# Fitting a nanobody to a B3/B4 tRNA-binding domain

How can one small protein complement a surface that mixes charged side chains, exposed backbone and hydrophobic patches? Burying hydrocarbon is generally favorable, but each polar group taken out of water needs a new partner. That is the problem this site on a B3/B4 tRNA-binding domain-containing protein poses for a 120-residue nanobody.

Target sequence: MSTLHPQFEPLTYRLAWNGDFKLTPPRPERAELTEDRKKAVRSLLRAGGYKPSGRGRPASESLVKAFQEERFPQIHPVVDFFNWLSMETGLPISVLDHDLVVGDWEFRLGQPGESYIFNPSGQELKVEGLLLLADQDGATGSPVKDAQRTKISESTRNFLVVVWGTADLPESLARAAKEIEEWAPRLHLVSLS

Starting nanobody: EVQLAESGGGLVEPGGSLRLSCAASGRIFSLYDMGWGRQAPGKQRELVATISDTGTTNYVDSVKGRFTISRDNAKNTVYLQMNSLKPEDTAVYYCNAIDTVSPSLTRDSWGQGTQVTVSS

Predicted complex (target, then binder):
Amino acid sequence: MSTLHPQFEPLTYRLAWNGDFKLTPPRPERAELTEDRKKAVRSLLRAGGYKPSGRGRPASESLVKAFQEERFPQIHPVVDFFNWLSMETGLPISVLDHDLVVGDWEFRLGQPGESYIFNPSGQELKVEGLLLLADQDGATGSPVKDAQRTKISESTRNFLVVVWGTADLPESLARAAKEIEEWAPRLHLVSLS
Amino acid sequence: EVQLAESGGGLVEPGGSLRLSCAASGRIFSLYDMGWGRQAPGKQRELVATISDTGTTNYVDSVKGRFTISRDNAKNTVYLQMNSLKPEDTAVYYCNAIDTVSPSLTRDSWGQGTQVTVSS
Repeated sequence: MSTLHPQFEPLTYRLAWNGDFKLTPPRPERAELTEDRKKAVRSLLRAGGYKPSGRGRPASESLVKAFQEERFPQIHPVVDFFNWLSMETGLPISVLDHDLVVGDWEFRLGQPGESYIFNPSGQELKVEGLLLLADQDGATGSPVKDAQRTKISESTRNFLVVVWGTADLPESLARAAKEIEEWAPRLHLVSLS
Repeated sequence: EVQLAESGGGLVEPGGSLRLSCAASGRIFSLYDMGWGRQAPGKQRELVATISDTGTTNYVDSVKGRFTISRDNAKNTVYLQMNSLKPEDTAVYYCNAIDTVSPSLTRDSWGQGTQVTVSS
């Protein structure tokens, strides 16, 4: 039986938003992917036998590559903030529509043969052994790609945010918590208890 | 936004071959997953072949062994080599680009399509 990585240390936030698309989140000025950060996050994903290489790499690595290629997208102020934070910390971050989450949720590993659709065109991510968040209807997101079923849209006002953290990167994890606390009021995000 | 332009469609006999091309106008092509979908009359569009940014391919069962997807990142182009064509392959074929840079917001782009007709 596969179990979650013993160093897995997520941060979870439930945030309500007023829908102000004119707010300006931080802009990345530089981004680097240190070997320590890459190794720690990839180790987190390997706990159940998932192979985080090539197309299955952590989302944080894709963001850094996009920034280095001058292609970092600016698409939604809340998503843009969390993408920035993902680059700054090296930790993958999911931003889900909490109103689309069904019932209670849990962290688990993907089951044999498990997959989910991750885009509007219906492509699937195979998630056997991958760390993921699941609600009562199935997987909602992972450190790689978020499930289409619970993805945010322009109408989303209630977010479930997951920082896919590890105790092996304690400074990154602390930085993520601090930045979320400092920036949430500036982005008109209100924590829900 | 990425714009996609397909070419190479046409009329072909059963058993024949066609090679479709898709030119992409995105500067982030190297981070896109690319694909080909098709839509036959009266049916929903189905994604038949995909290729990741690192070259990993996937195919639906109905085209495995007959279709080969490839990409040339230097030319911002993706290809679909279609061999052993059958009448049931008749459809409009669409190039697909999937911007997966942000895990939380995925954007798909589709081209205008190119007609492939397989008939005797």

All structures and mutation effects here are computed predictions, not measurements. Each candidate is made from the baseline, the best design so far, and compared with it. Numbering is sequential along each chain, not by an antibody scheme. Residues are the binder's unless marked as the target's.

## The CDR3 tip and the CDR2 edge

Leu105 rests against target Ile75 and Ile152. Could Leu105 to Phe cost the binder some of its grip? No, the predicted grip tightens, and this candidate becomes the baseline. Phe105 keeps both contacts and also reaches target Ser153. The larger ring probably covers the hydrophobic patch more fully.

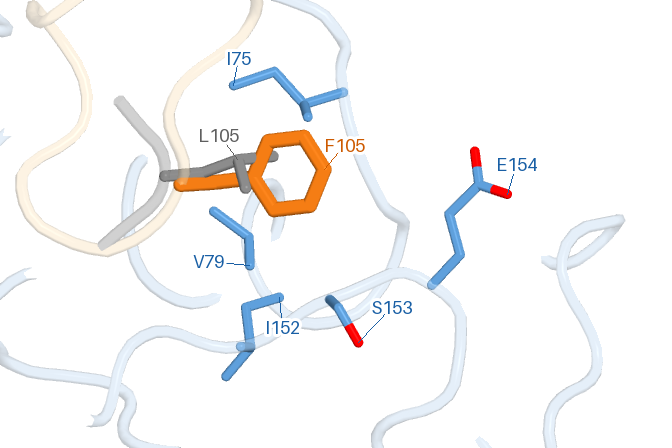
Leu105 to Phe, with the old side chain gray, the new one orange, and target residues including Ile75, Ile152 and Ser153 blue. Only one of the repeated predictions is pictured each time, with dashes for its possible hydrogen bonds; some don't hold up in repeat predictions, and the text doesn't count them.

In CDR2, Thr56 and Asn58 have no lasting contact with the target. How do Thr56 to Asp and Asn58 to Glu rate together? Most likely very beneficial to predicted binding, and both join the baseline. Asp56 forms backbone hydrogen bonds with target Arg55, Glu58 makes a salt bridge to it, and binder Thr50 adds a hydrogen bond. Surrounding this arginine with partners plausibly explains the gain, though neither mutation can be credited alone.

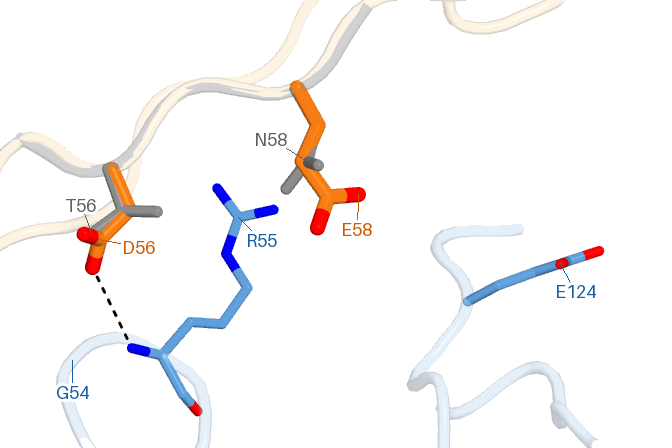
Thr56 to Asp and Asn58 to Glu near target Gly54, Arg55 and Glu124, with the old binder laid onto the new pose.

## Across the binding loops

Ile28 touches target Arg71, Asp53 pairs with target Arg57 and Lys65, and Thr100 hydrogen-bonds to target Lys145. Ser104 bonds to target Asp146 and the Val95 backbone. Is the combination of Ile28 to Gln, Asp53 to Trp, Thr100 to Tyr and Ser104 to Ile affinity-enhancing, reducing or neutral? Strongly affinity-reducing, as modelled. Gln28 loses contact, Tyr100 retains a bond to target Lys145, and Trp53 and Ile104 offer only packing. That packing probably cannot repay the lost salt bridges and hydrogen bonds.

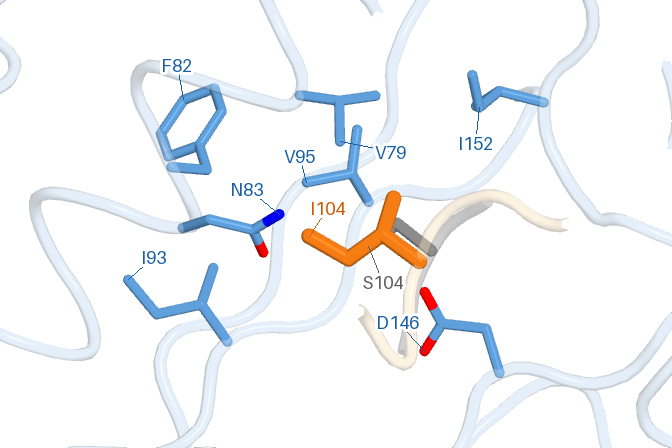
Ser104 to Ile among target Val79, Val95, Asp146 and Ile152.

Asp56 bonds to target Arg55 and Thr100 to target Lys145. Val101 lies against target Leu63, Ala66 and Pro73, while Pro103 shares a backbone hydrogen bond with target Asp146. Do Asp56 to Asn, Thr100 to Ser, Val101 to Leu and Pro103 to Ile improve binding, or are they a liability? They are a large predicted liability. No reliable bound arrangement emerges, so contacts cannot explain the result. Losing proline's rigidity may contribute.

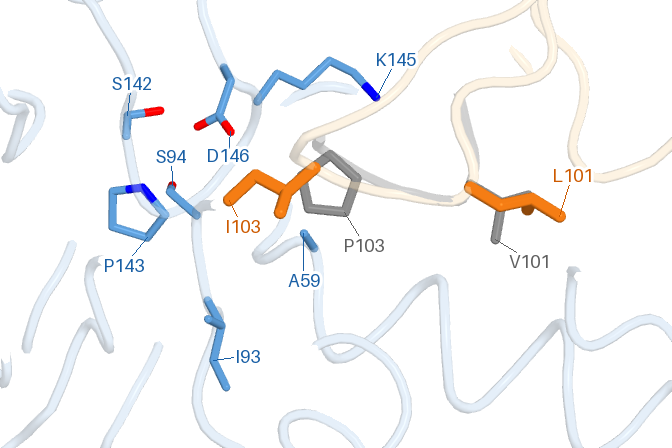
Pro103 to Ile and Val101 to Leu, with target Ala59, Lys145 and Asp146.

Asp108 sits against target Pro120 and hydrogen-bonds to both the backbone and side chain of target Ser121. At a best estimate, does Asp108 to Glu strengthen, weaken or preserve binding? It greatly weakens it, by this prediction. Glu108 only grazes those residues, and binder Asp33 and Thr50 lose their bonds to target Arg55. With charge unchanged, the extra methylene probably spoils a close fit.

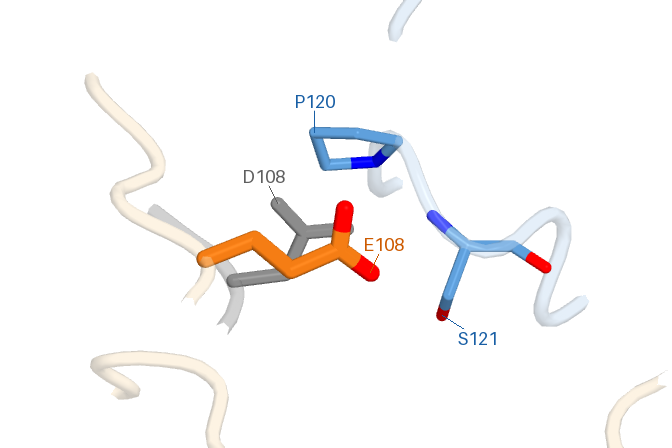
Asp108 to Glu beside target Pro120 and Ser121.

Ser30 bonds to target Glu69, Glu58 to target Arg55, Asn96 to target Ser121, and Ser104 to target Val95 and Asp146. Could Ser30 to Thr, Glu58 to Lys, Asn96 to Thr and Ser104 to Leu cost some grip? Yes, the predicted grip loosens sharply. The binder cannot be placed with confidence, leaving the cause open. Lysine beside an arginine and leucine in place of a bonded hydroxyl are both plausible problems.

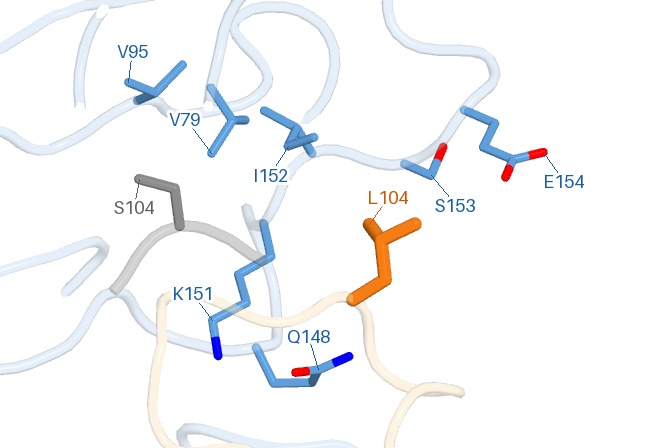
Ser104 to Leu near target Val79, Val95 and Ile152, with the candidate laid onto the earlier design's pose.

Ser102 hydrogen-bonds to Asn83 in a target helix. How does Ser102 to Tyr rate? Most likely very harmful to modelled binding. The ring meets target Leu63, Phe72, Pro73 and Ile75, and the residue bonds to the backbone of target Arg71. However, the Asn83 bond disappears, as does a backbone bond from binder Asp56 to target Arg55. The bulky ring may win its contacts by shifting the rest of the binder.

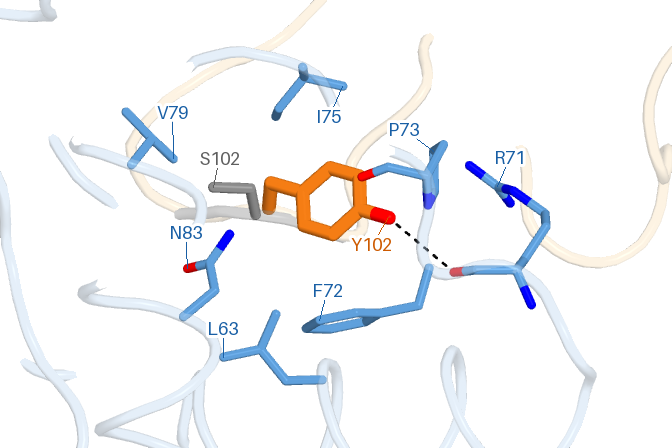
Ser102 to Tyr among target Leu63, Phe72, Pro73, Ile75 and Asn83.

## Around the target's arginines and Ser121 loop

Thr54 brushes target Gly54, Arg55, Arg57 and Lys65, and Asp56 bonds to that same Arg55. Ile98 and Asp108 lie along the target's Ser121 loop. Which affinity category fits Thr54 to Asp, Asp56 to Thr, Ile98 to Glu and Asp108 to Glu together? Strongly affinity-reducing, by prediction. Glu98 forms salt bridges with target Arg55 and Lys145, and Glu108 bonds to target Asn119 and Ser121. Yet Asp54 finds no steady partner and Thr56 loses the arginine. The new bonds apparently fail to replace the old network.

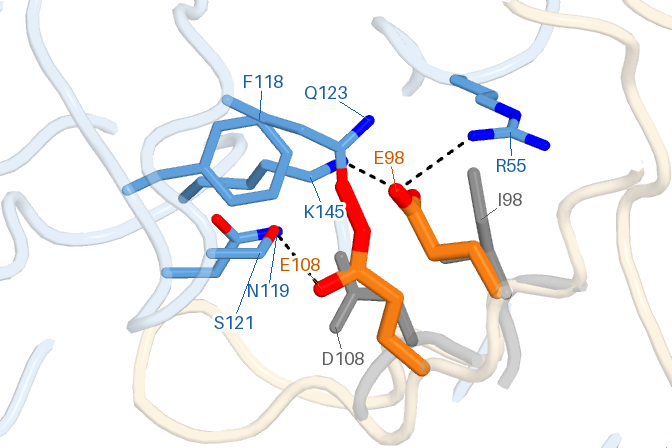
Ile98 to Glu and Asp108 to Glu near target Arg55, Asn119, Ser121 and Lys145, with the old binder laid onto the new pose.

Asp53 pairs with target Arg57 and Lys65, and Asp56 bonds to target Arg55. Do Asp53 to Ser and Asp56 to Asn improve binding, or are they a liability? They are a severe liability in the prediction. There is no dependable complex to inspect, but removing two negative charges probably reduces attraction to this basic patch.

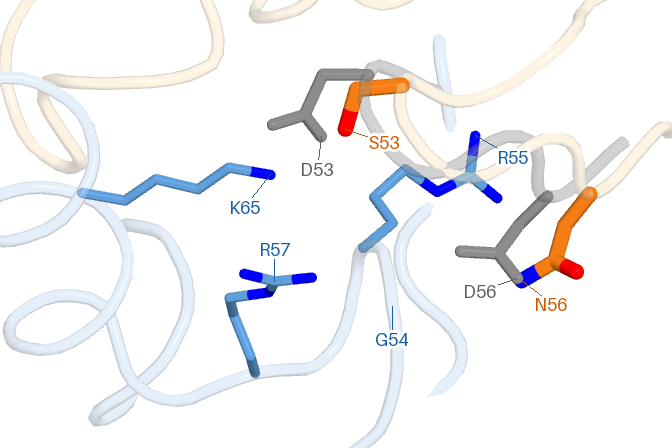
Asp53 to Ser and Asp56 to Asn, with target Arg55, Arg57 and Lys65.

Arg27 touches target Arg71 and bonds to it through the backbone despite their like charges, while Glu58 pairs with target Arg55. Would Arg27 to Gly with Glu58 to Phe strengthen, weaken or preserve binding? Weaken it greatly, by the computed estimate. Neither new residue holds a contact, and Asp56 loses a backbone bond to target Arg55. These losses seem to outweigh any relief from repulsion.

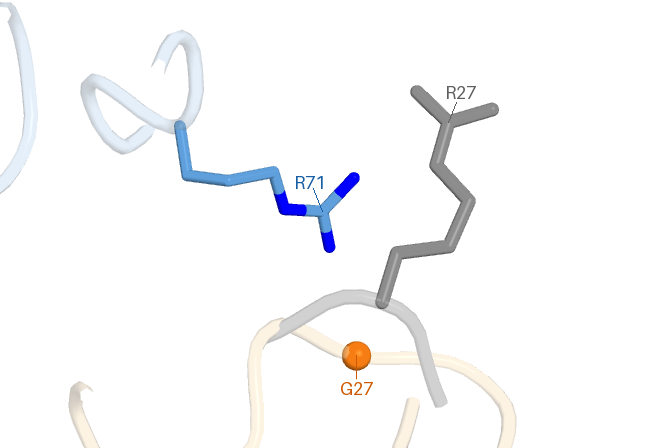
Arg27 to Gly beside target Arg71.

Thr54 skims the target's basic patch, and Ser102 bonds to target Asn83. Could Thr54 to Tyr and Ser102 to Lys cost some grip? Yes, the modelled grip becomes far looser. The binder's position is too uncertain to read contacts from, although both larger side chains could crowd the interface.

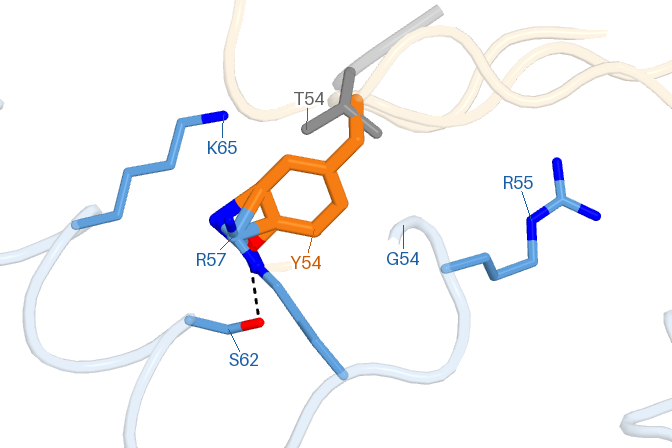
Thr54 to Tyr near target Arg55, Arg57, Ser62 and Lys65.

Glu58 makes its salt bridge to target Arg55, and Asn96 bonds to target Ser121. How do Glu58 to Asp and Asn96 to Arg rate? Very harmful, most likely, to expected binding. Arg96 still bonds to target Ser121, but Asp58 loses target Arg55, as do binder Thr50 and Ser52. The shorter acid may fall out of reach, though the bulky Arg96 could share responsibility.

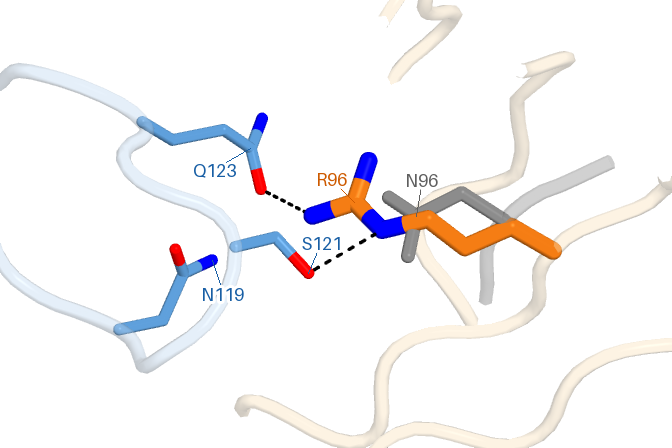
Asn96 to Arg beside target Asn119, Ser121 and Gln123.

Asp53 bridges target Arg57 and Lys65. Is Asp53 to Arg affinity-enhancing, reducing or neutral? It is predicted to be strongly affinity-reducing. Both salt bridges vanish, Arg53 sits close to the positive target Lys65, and several CDR1 contacts go too. Turning attraction into repulsion is the likely cause.

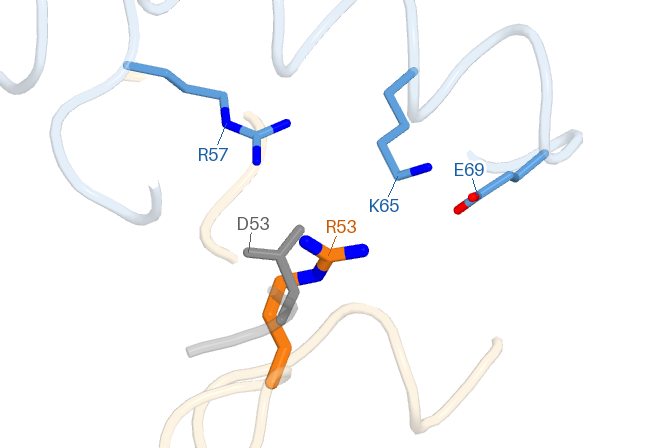
Asp53 to Arg near target Arg57, Lys65 and Glu69.

Asn96 hydrogen-bonds to target Ser121. Does Asn96 to Tyr improve binding, or is it a liability? It is a predicted liability. Tyr96 makes only glancing contact with target Ser121 and Gln123, while binder Asp108 and Trp110 stop packing against that serine. A compact amide probably suits this spot better than a ring.

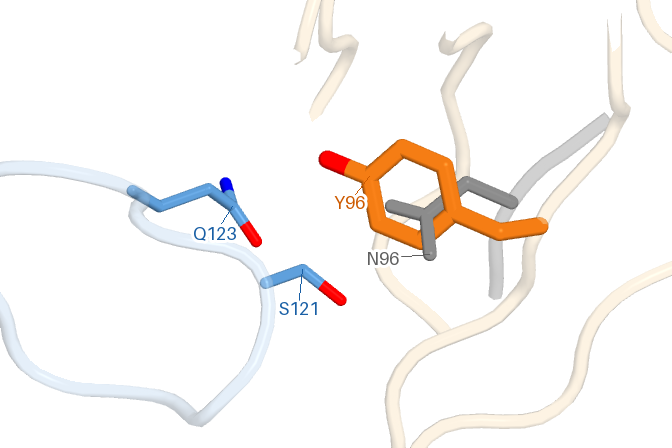
Asn96 to Tyr beside target Ser121 and Gln123.

## CDR1 and the neighboring loops

Arg27 contacts target Arg71, Ile51 grazes target Arg55 and Ser52 rests against it. Thr106 touches target Asn119 and bonds to target Lys151. What is the best estimate for Arg27 to His, Ile51 to Val, Ser52 to Thr and Thr106 to Phe? Predicted binding weakens greatly. Phe106 spreads over target Ile75, His76 and Lys151 through Glu154, but the other mutated positions lose contact, and Thr50 and Asp56 lose bonds to target Arg55. The CDR3 gain may come at CDR2's expense.

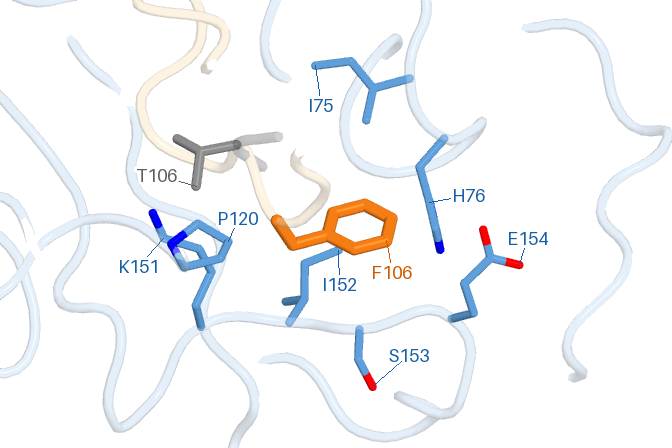
Thr106 to Phe among target Ile75, His76, Lys151 and Glu154.

Arg27 meets target Arg71, Asp53 and Asp56 engage the basic patch, and Ser104 bonds to target Val95 and Asp146. Could Arg27 to Ile, Asp53 to Ser, Asp56 to Glu and Ser104 to Leu cost some grip? Yes, the computed grip loosens greatly. No trustworthy placement remains, so the loss of polar partners is only a possible explanation.

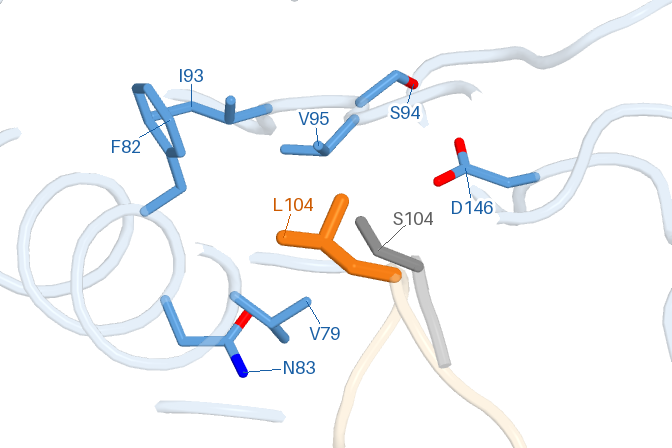
Ser104 to Leu among target Val79, Asn83, Val95 and Asp146.

Ile28 touches target Arg71, Ser30 bonds to target Glu69, Thr54 skims the basic patch, and Val101 lies against target Leu63, Ala66 and Pro73. How do Ile28 to Phe, Ser30 to Arg, Thr54 to Ser and Val101 to Ser rate? Beneficial to predicted binding, most likely, and all four enter the baseline. Phe28 covers target Glu70 and Arg71, while both new serines touch the target only lightly. Salt bridges form from Arg30 to target Glu69 and from Asp99 to target Arg71, though Arg27 loses its backbone bond. Better CDR1 complementarity may explain the gain, but no mutation is isolated.

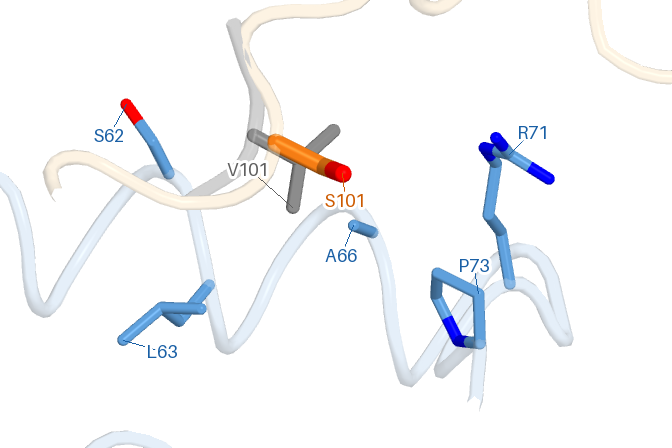
Val101 to Ser near target Ser62, Leu63, Ala66 and Pro73.

Ile51 grazes target Arg55, and Asp99 now pairs with target Arg71. Are Ile51 to Thr and Asp99 to Glu together affinity-enhancing, reducing or neutral? Affinity-reducing, as modelled. Glu99 keeps the salt bridge, but Thr51 makes no lasting contact and Asp56 loses a backbone bond to target Arg55. Either mutation might nudge CDR2 out of position.

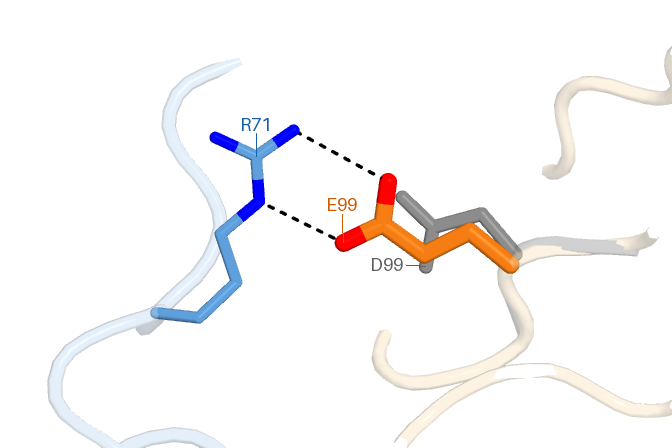
Asp99 to Glu beside target Arg71.

## The whole interface

The best design carries Ile28 to Phe, Ser30 to Arg, Thr54 to Ser, Thr56 to Asp, Asn58 to Glu, Val101 to Ser and Leu105 to Phe. It is predicted to bind far better than the starting nanobody, with a confidently modelled interface.

Final sequence: EVQLAESGGGLVEPGGSLRLSCAASGRFFRLYDMGWGRQAPGKQRELVATISDSGDTEYVDSVKGRFTISRDNAKNTVYLQMNSLKPEDTAVYYCNAIDTSSPSFTRDSWGQGTQVTVSS

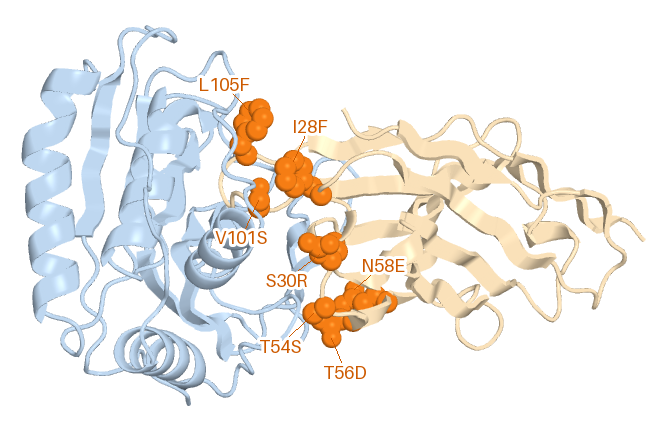
The final complex, with the target pale blue, the binder pale orange, and side chains that differ from the start as orange spheres.

The predictions favor an acidic face toward the target's basic patch. Binder Asp53 pairs with target Arg57 and Lys65, while Asp33, Thr50, Asp56 and Glu58 surround target Arg55. The target's Glu69 and Glu70 suit the opposite charge, supplied by Arg30 and Arg27, and target Arg71 takes the ring of Phe28 and the acid of Asp99.

In CDR3, the predictions favor an aromatic residue at 105 against target Ile75 and Ile152, with compact polar residues nearby. Ser102 bonds to target Asn83, Ser104 to target Val95 and Asp146, and Thr106 to target Lys151, while Pro103 supplies a backbone bond. Asn96 and Asp108 hold target Ser121.

The clearest things to avoid, each tested alone, are arginine at 53, tyrosine at 96 or 102, and the longer acid at 108. Hydrophobic residues at 104 and replacements for Asp56 or Glu58 also fare poorly, though they appear only in combinations. Overall, the predictions favor added contacts that leave the polar networks of CDR2 and CDR3 largely intact.